Scientist: Which surface of Clostridium coenzyme PQQ synthesis protein D (PqqD) does this minibinder cover?

Target: MVKIVSTDFPIRVVEKTDFFYLFNTKTFETISLDKISIRIFEKIKYKGVCTNDELNQYAKINNVSEKDVWALIDFLQINQFLSVSKGLNYD

Starting binder: FKISRRQVIDMLLVNVESAEEVVGIEVSDKELSAFEQIIEYIENGELDKAEAAALSLNQDSKVAREFVKLVQQYIN

Modelled complex:
């Protein structure tokens, strides 16, 4: 089972005309997200923990392919805006 | 992957403002002047000058290091 987990430190979100910008208060890194991507990010943040099945369902609701939503998750994980647990639960 | 000129300028500004407002980092008037000059070079398409100015920043500061990273990301 794969779990997507929000951070325990603040992520500042700034809305501009065409893009949203996320500032990481731990790393001081800034990224940009489009409107659909920010909706997915904010859903994960609200839930705190999201399973792979829940994420795929939310992607479908927003007309985002599973490939694209997982590319987004990988991008966010690499930049420390969220965490992904992909191991066996007892290990 | 390339971000637009508008995006990189927005990201630079968001980074400085967020560091000040959320983390409470004080950015000196000298640093702000340097950041504004870098942004002006980007606006004018003077990318070699923008990169040189960014690399001249005092990189003990996380804000300055992120400025360098974002400028280089935009150029490359």
């Amino acid at each position: 089972m794969v779990k997507i987990v929000s951070t325990d430190f603040p992520i500042r979100v700034v809305e501009k005309t065409d893009f949203f910008y996320l500032f990481n208060t731990k790393t001081f890194e800034t990224i940009s997200l489009d409107k659909i991507s920010i909706r997915i990010f904010e859903k994960i943040k609200y839930k705190g923990v999201c399973t792979n099945d829940e994420l795929n369902q939310y992607a479908k609701i927003n007309n985002v392919s599973e490939k694209d939503v997982w590319a987004l998750i990988d991008f966010l994980q690499i930049n420390q805006f969220l965490s992904v647990s992909k191991g066996l639960n007892y290990d | 992957f390339k971000i637009s000129r508008r995006q990189v300028i927005d990201m630079l500004l968001v980074n400085v403002e967020s560091a000040e407002e959320v983390v409470g980092i004080e950015v000196s008037d000298k640093e702000l002047s340097a950041f504004e000059q870098i942004i002006e070079y980007i606006e004018n398409g003077e990318l070699d000058k923008a990169e040189a100015a960014a690399l001249s920043l005092n990189q003990d500061s996380k804000v300055a290091r992120e400025f360098v990273k974002l400028v280089q990301q935009y150029i490359n």

Colleague: It lays two helices across a patch of strands and loops bearing several aromatic side chains. Every structure and effect here comes from a computer model's assessment of the interface, rather than from measurement.

Scientist: Let's call the best design so far the baseline, and take residues as the binder's unless marked as the target's. Q7 touches target F19 and hydrogen-bonds to target S32; K62 rests on target F28. Does Q7F+K62L compromise predicted binding?

Colleague: Yes, severely, and no reliable bound arrangement emerges. Losing polar side chains may matter, but neither edit can be singled out.

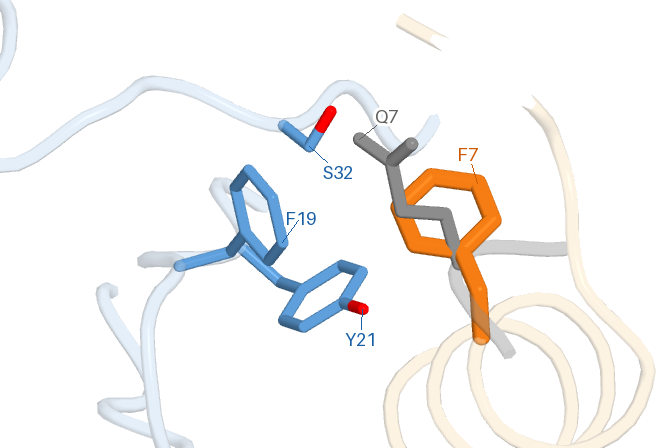
Q7F near target F19, Y21 and S32, with the old side chain gray, the new orange and target residues blue. Only one of the repeated predictions is pictured each time, with dashes for its possible hydrogen bonds; the text counts only contacts that most of the models share.

Scientist: M11 lies against target Y21, T30 and I31, and K62 against target F28. What's the predicted outcome of M11L+K62R?

Colleague: A reduction. Both replacements keep those partners, but N15 leaves target F23, and hydrogen bonds to target T17 and T30 disappear. Different side-chain shapes may shift the helices.

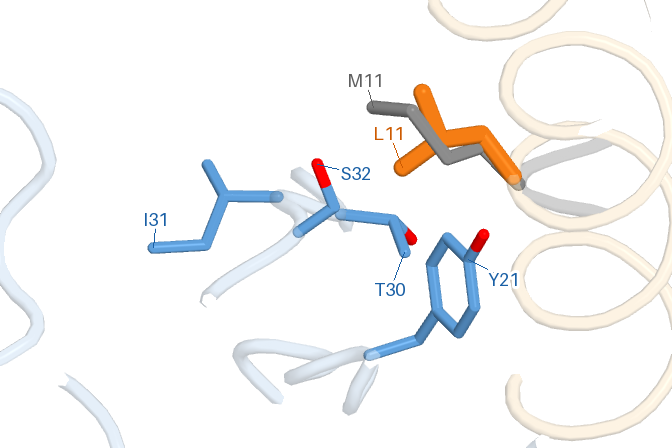
M11L beside target Y21, T30 and I31.

Scientist: E20 and F35 have no lasting target contacts. Does E20Q+F35Y retain less predicted affinity than the baseline?

Colleague: No, it holds more, and both edits carry forward. Neither new residue engages the target, so contacts don't explain the gain.

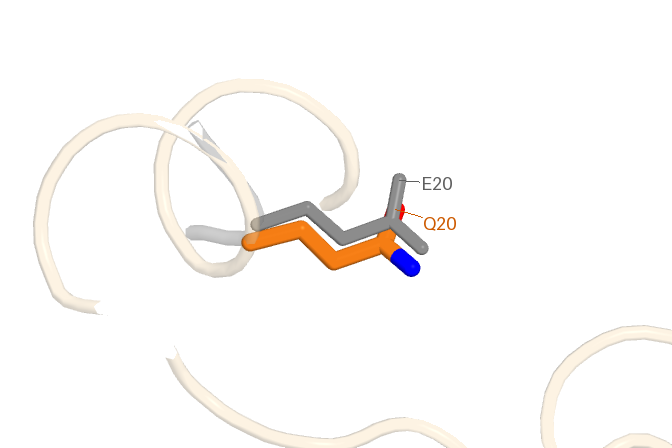
E20Q, with no target residue close enough to draw.

Scientist: N15 touches target F23, and V22 meets target R12 and T25. Does N15S+V22L compromise modelled binding?

Colleague: Yes, it does. L22 keeps those partners, while S15 trades the ring contact for a hydrogen bond to target T30. Serine may be too small to cover target F23.

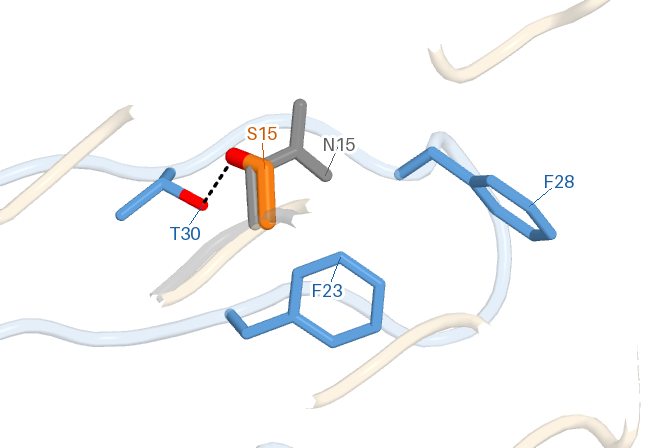
N15S among target F23, F28 and T30.

Scientist: S18 touches target F23; E66 meets target F28 and E29 and hydrogen-bonds to target T30's backbone. What's the computed outcome of S18Y+E66K?

Colleague: A large reduction. Y18 adds contacts with target R12 and V14, and K66 forms a salt bridge with target E29. But the backbone bond goes and N15 loses target F23, perhaps crowded out by tyrosine.

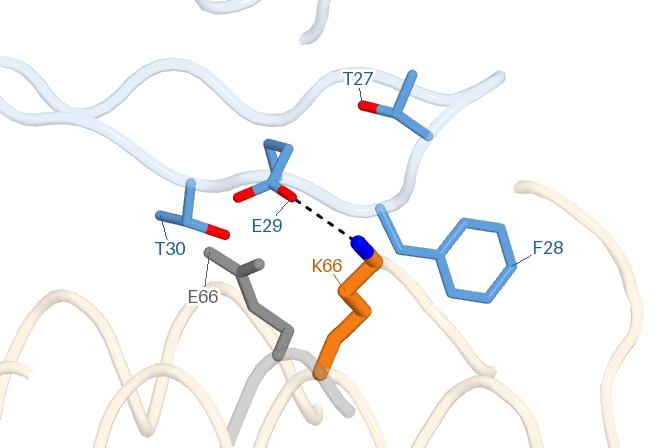
E66K beside target F28, E29 and T30.

Scientist: E17 grazes target R12; K62 touches target F28 and hydrogen-bonds to target K26's backbone. Does E17A+K62R retain less predicted affinity?

Colleague: Yes, it retains less, though the unchanged contacts don't say why. Both steps containing K62R fare worse, which casts suspicion on arginine without isolating it.

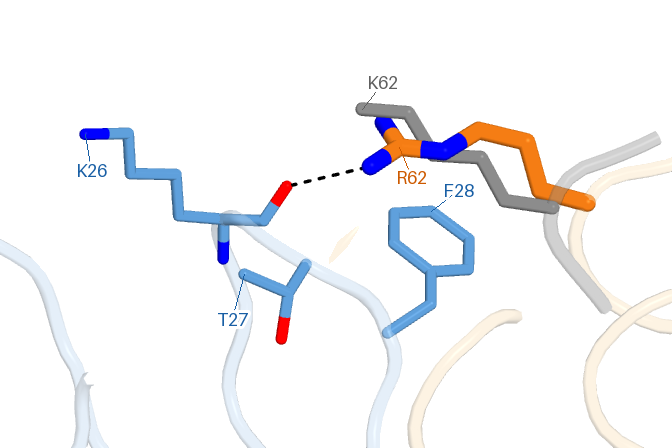
K62R near target K26, T27 and F28.

Scientist: K30 and A53, on the second and third helices, make no regular target contact. Does K30E+A53L compromise predicted binding?

Colleague: No, it roughly matches the baseline, which stays. The replacements also sit outside the interface, probably explaining the indifference.

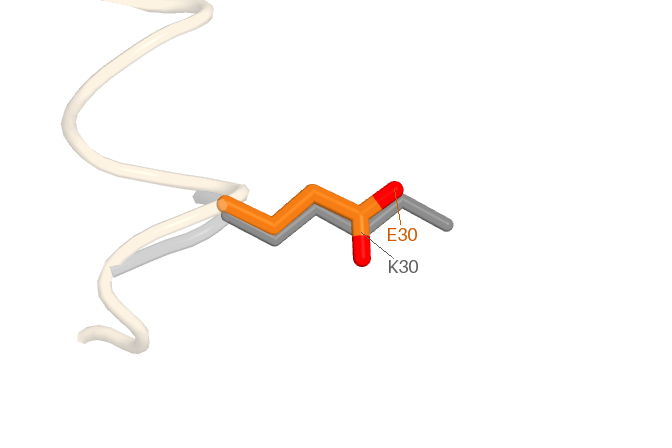
K30E, with no target residue in drawing range.

Scientist: A19 nestles against target F28, and L70 brushes target T30. What's the modelled outcome of A19S+L70Q?

Colleague: A reduction. Q70 still brushes target T30, but S19 only skims target F23 and F28. V63 also loses target F28, and V23 loses target T25. Added polarity probably loosens this hydrophobic cluster.

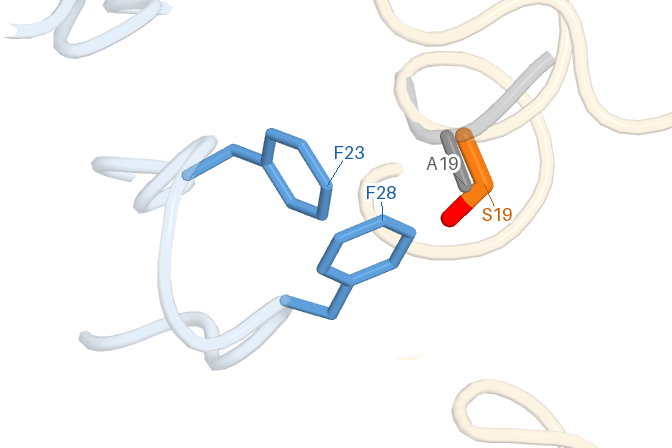
A19S beside target F23 and F28.

Scientist: F1 has no persistent target partner, while binder V14 touches target V14, Y21 and T30. Does F1L+V14A retain less expected affinity?

Colleague: Yes, far less. L1 stays unengaged, and A14 reaches only target V14. Removing valine's branches likely leaves a hollow in the interface.

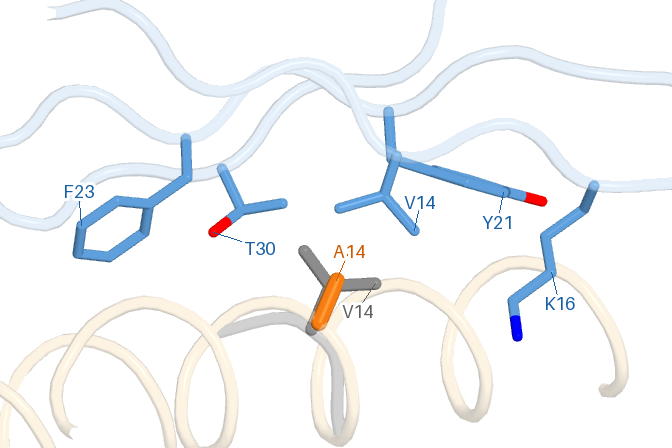
Binder V14A facing target V14, Y21 and T30.

Scientist: N15 leans on target F23, and K30 is outside the interface. Does N15L+K30E compromise computed binding?

Colleague: No, it's an improvement, and both edits join the baseline. L15 keeps target F23, S18 gains a hydrogen bond to target R12, and K62 reaches target T27, although E66 loses its backbone bond. E30 remains uninvolved, so leucine suiting the aromatic patch is the likelier explanation.

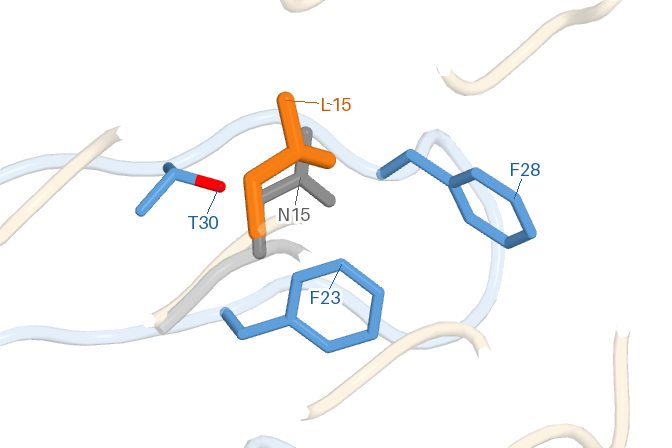
N15L among target F23, F28 and T30.

Scientist: E40 has no stable target contact, and V63 touches target F28. What's the predicted outcome of E40S+V63I?

Colleague: No meaningful shift, so neither is kept. S40 finds no partner, and I63 meets the same ring, which apparently accepts either branched side chain.

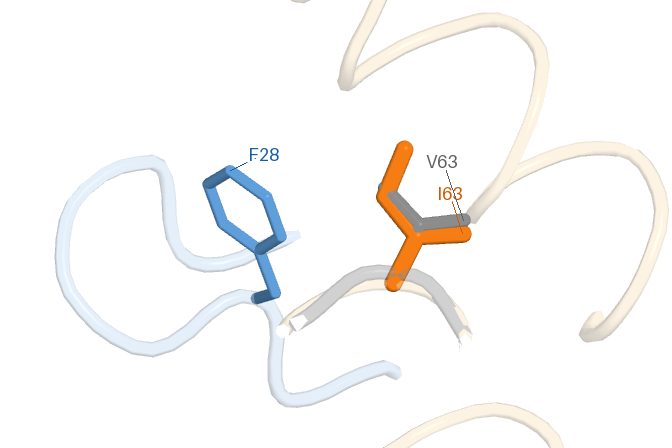
V63I beside target F28.

Scientist: Q7 touches target F19 and hydrogen-bonds to target S32; E66 lies on target F28, near the similarly negative target E29. Does Q7D+E66V retain less modelled affinity?

Colleague: Yes, it retains less. Both ring contacts survive, but D7 hydrogen-bonds to target Y21 instead. Aspartate may be too short to reach target S32, though V66 could also contribute.

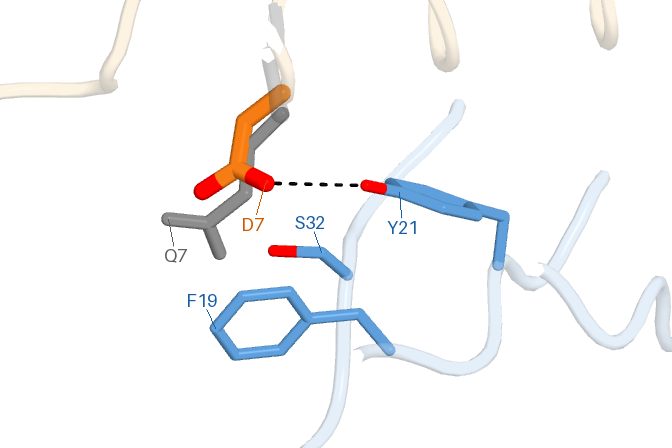
Q7D near target F19, Y21 and S32.

Scientist: S18 touches target F23 and hydrogen-bonds to target R12, with which E21 forms a salt bridge. Does S18L+E21Q compromise predicted binding?

Colleague: Yes, it compromises it. L18 touches target F23, but L15 no longer does, and both links to the arginine vanish. Leucine cannot replace a hydroxyl, nor glutamine a charge, which plausibly accounts for the loss.

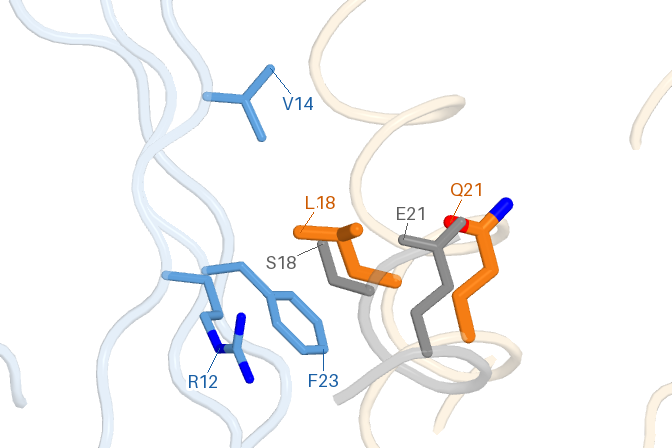
S18L+E21Q beside target R12, V14 and F23.

Scientist: In the baseline, Q7 still meets target F19 and S32, and E66 meets target F28. What's the computed outcome of Q7E+E66A?

Colleague: No meaningful shift, and the baseline stands. A66 hardly reaches the ring, while E7 keeps both partners and the hydrogen bond. Glutamate matches glutamine's length, suggesting that reach matters more than charge here.

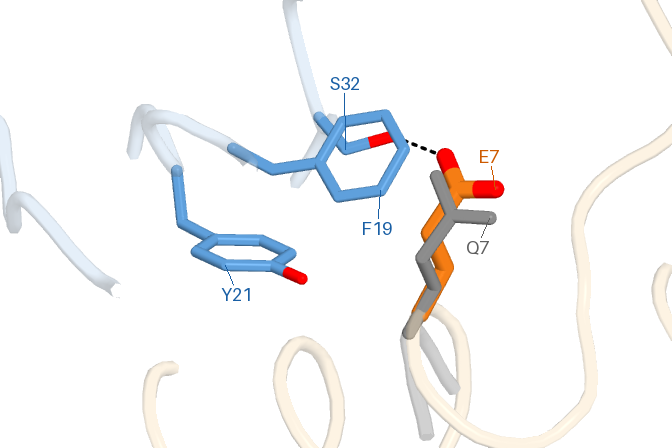
Q7E near target F19, Y21 and S32.

Scientist: F1 has no settled target contact, and V63 rests on target F28. Does F1N+V63I retain less predicted affinity?

Colleague: No, it holds more and becomes the baseline. N1 stays unengaged and I63 keeps the ring, so contacts leave this unexplained. V63I was neutral alongside E40S, hinting at F1N or the combination.

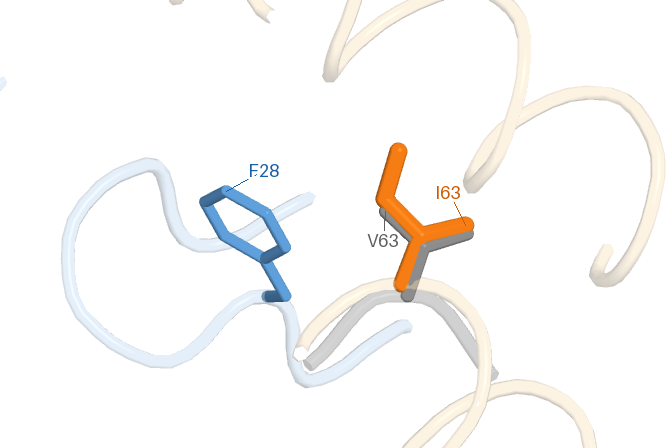
V63I against target F28.

Scientist: L15 now touches target F23 and F28, and E66 touches the latter. Does L15F+E66A compromise modelled binding?

Colleague: Yes, greatly. Those contacts persist, but D10 loses its hydrogen bond to target Y21, binder V14 leaves target T30, and A19 leaves target F28. Since E66A was tolerated alongside Q7E, bulky phenylalanine is the likelier cause, perhaps wedging the surfaces apart.

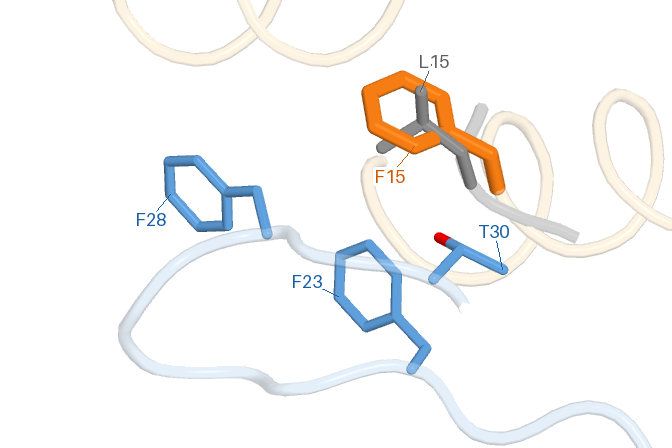
L15F among target F23, F28 and T30.

Scientist: Which design comes out best overall?

Colleague: The one carrying F1N+N15L+E20Q+K30E+F35Y+V63I. It is predicted to bind far better than the start, with a confidently modelled interface.

Final binder: NKISRRQVIDMLLVLVESAQEVVGIEVSDEELSAYEQIIEYIENGELDKAEAAALSLNQDSKIAREFVKLVQQYIN

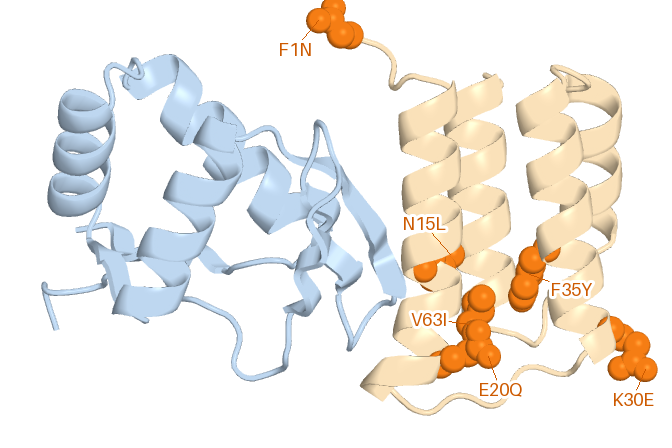
The final complex, with the target pale blue, the binder pale orange and side chains that differ from the start as orange spheres.

Scientist: So what does this target want from a binder?

Colleague: The predictions favor closely fitted, nonaromatic hydrophobic side chains over its rings: binder M11 and V14 on target Y21, L15 and V23 on target F23 and F28, and A19, I25 and valine or isoleucine at 63 around target F28.

Around that core, they favor polar partners: glutamine or glutamate at 7 for target S32, D10 for target Y21, and a small S18 and acidic E21 for target R12. K62 reaches target K26's backbone, and K69 pairs with target E29.

Because the edits come in pairs, individual blame is tentative. Still, the predictions argue against shrinking position 14, putting serine at 15 or 19, using arginine at 62, or placing aromatic rings at 7, 15 or 18.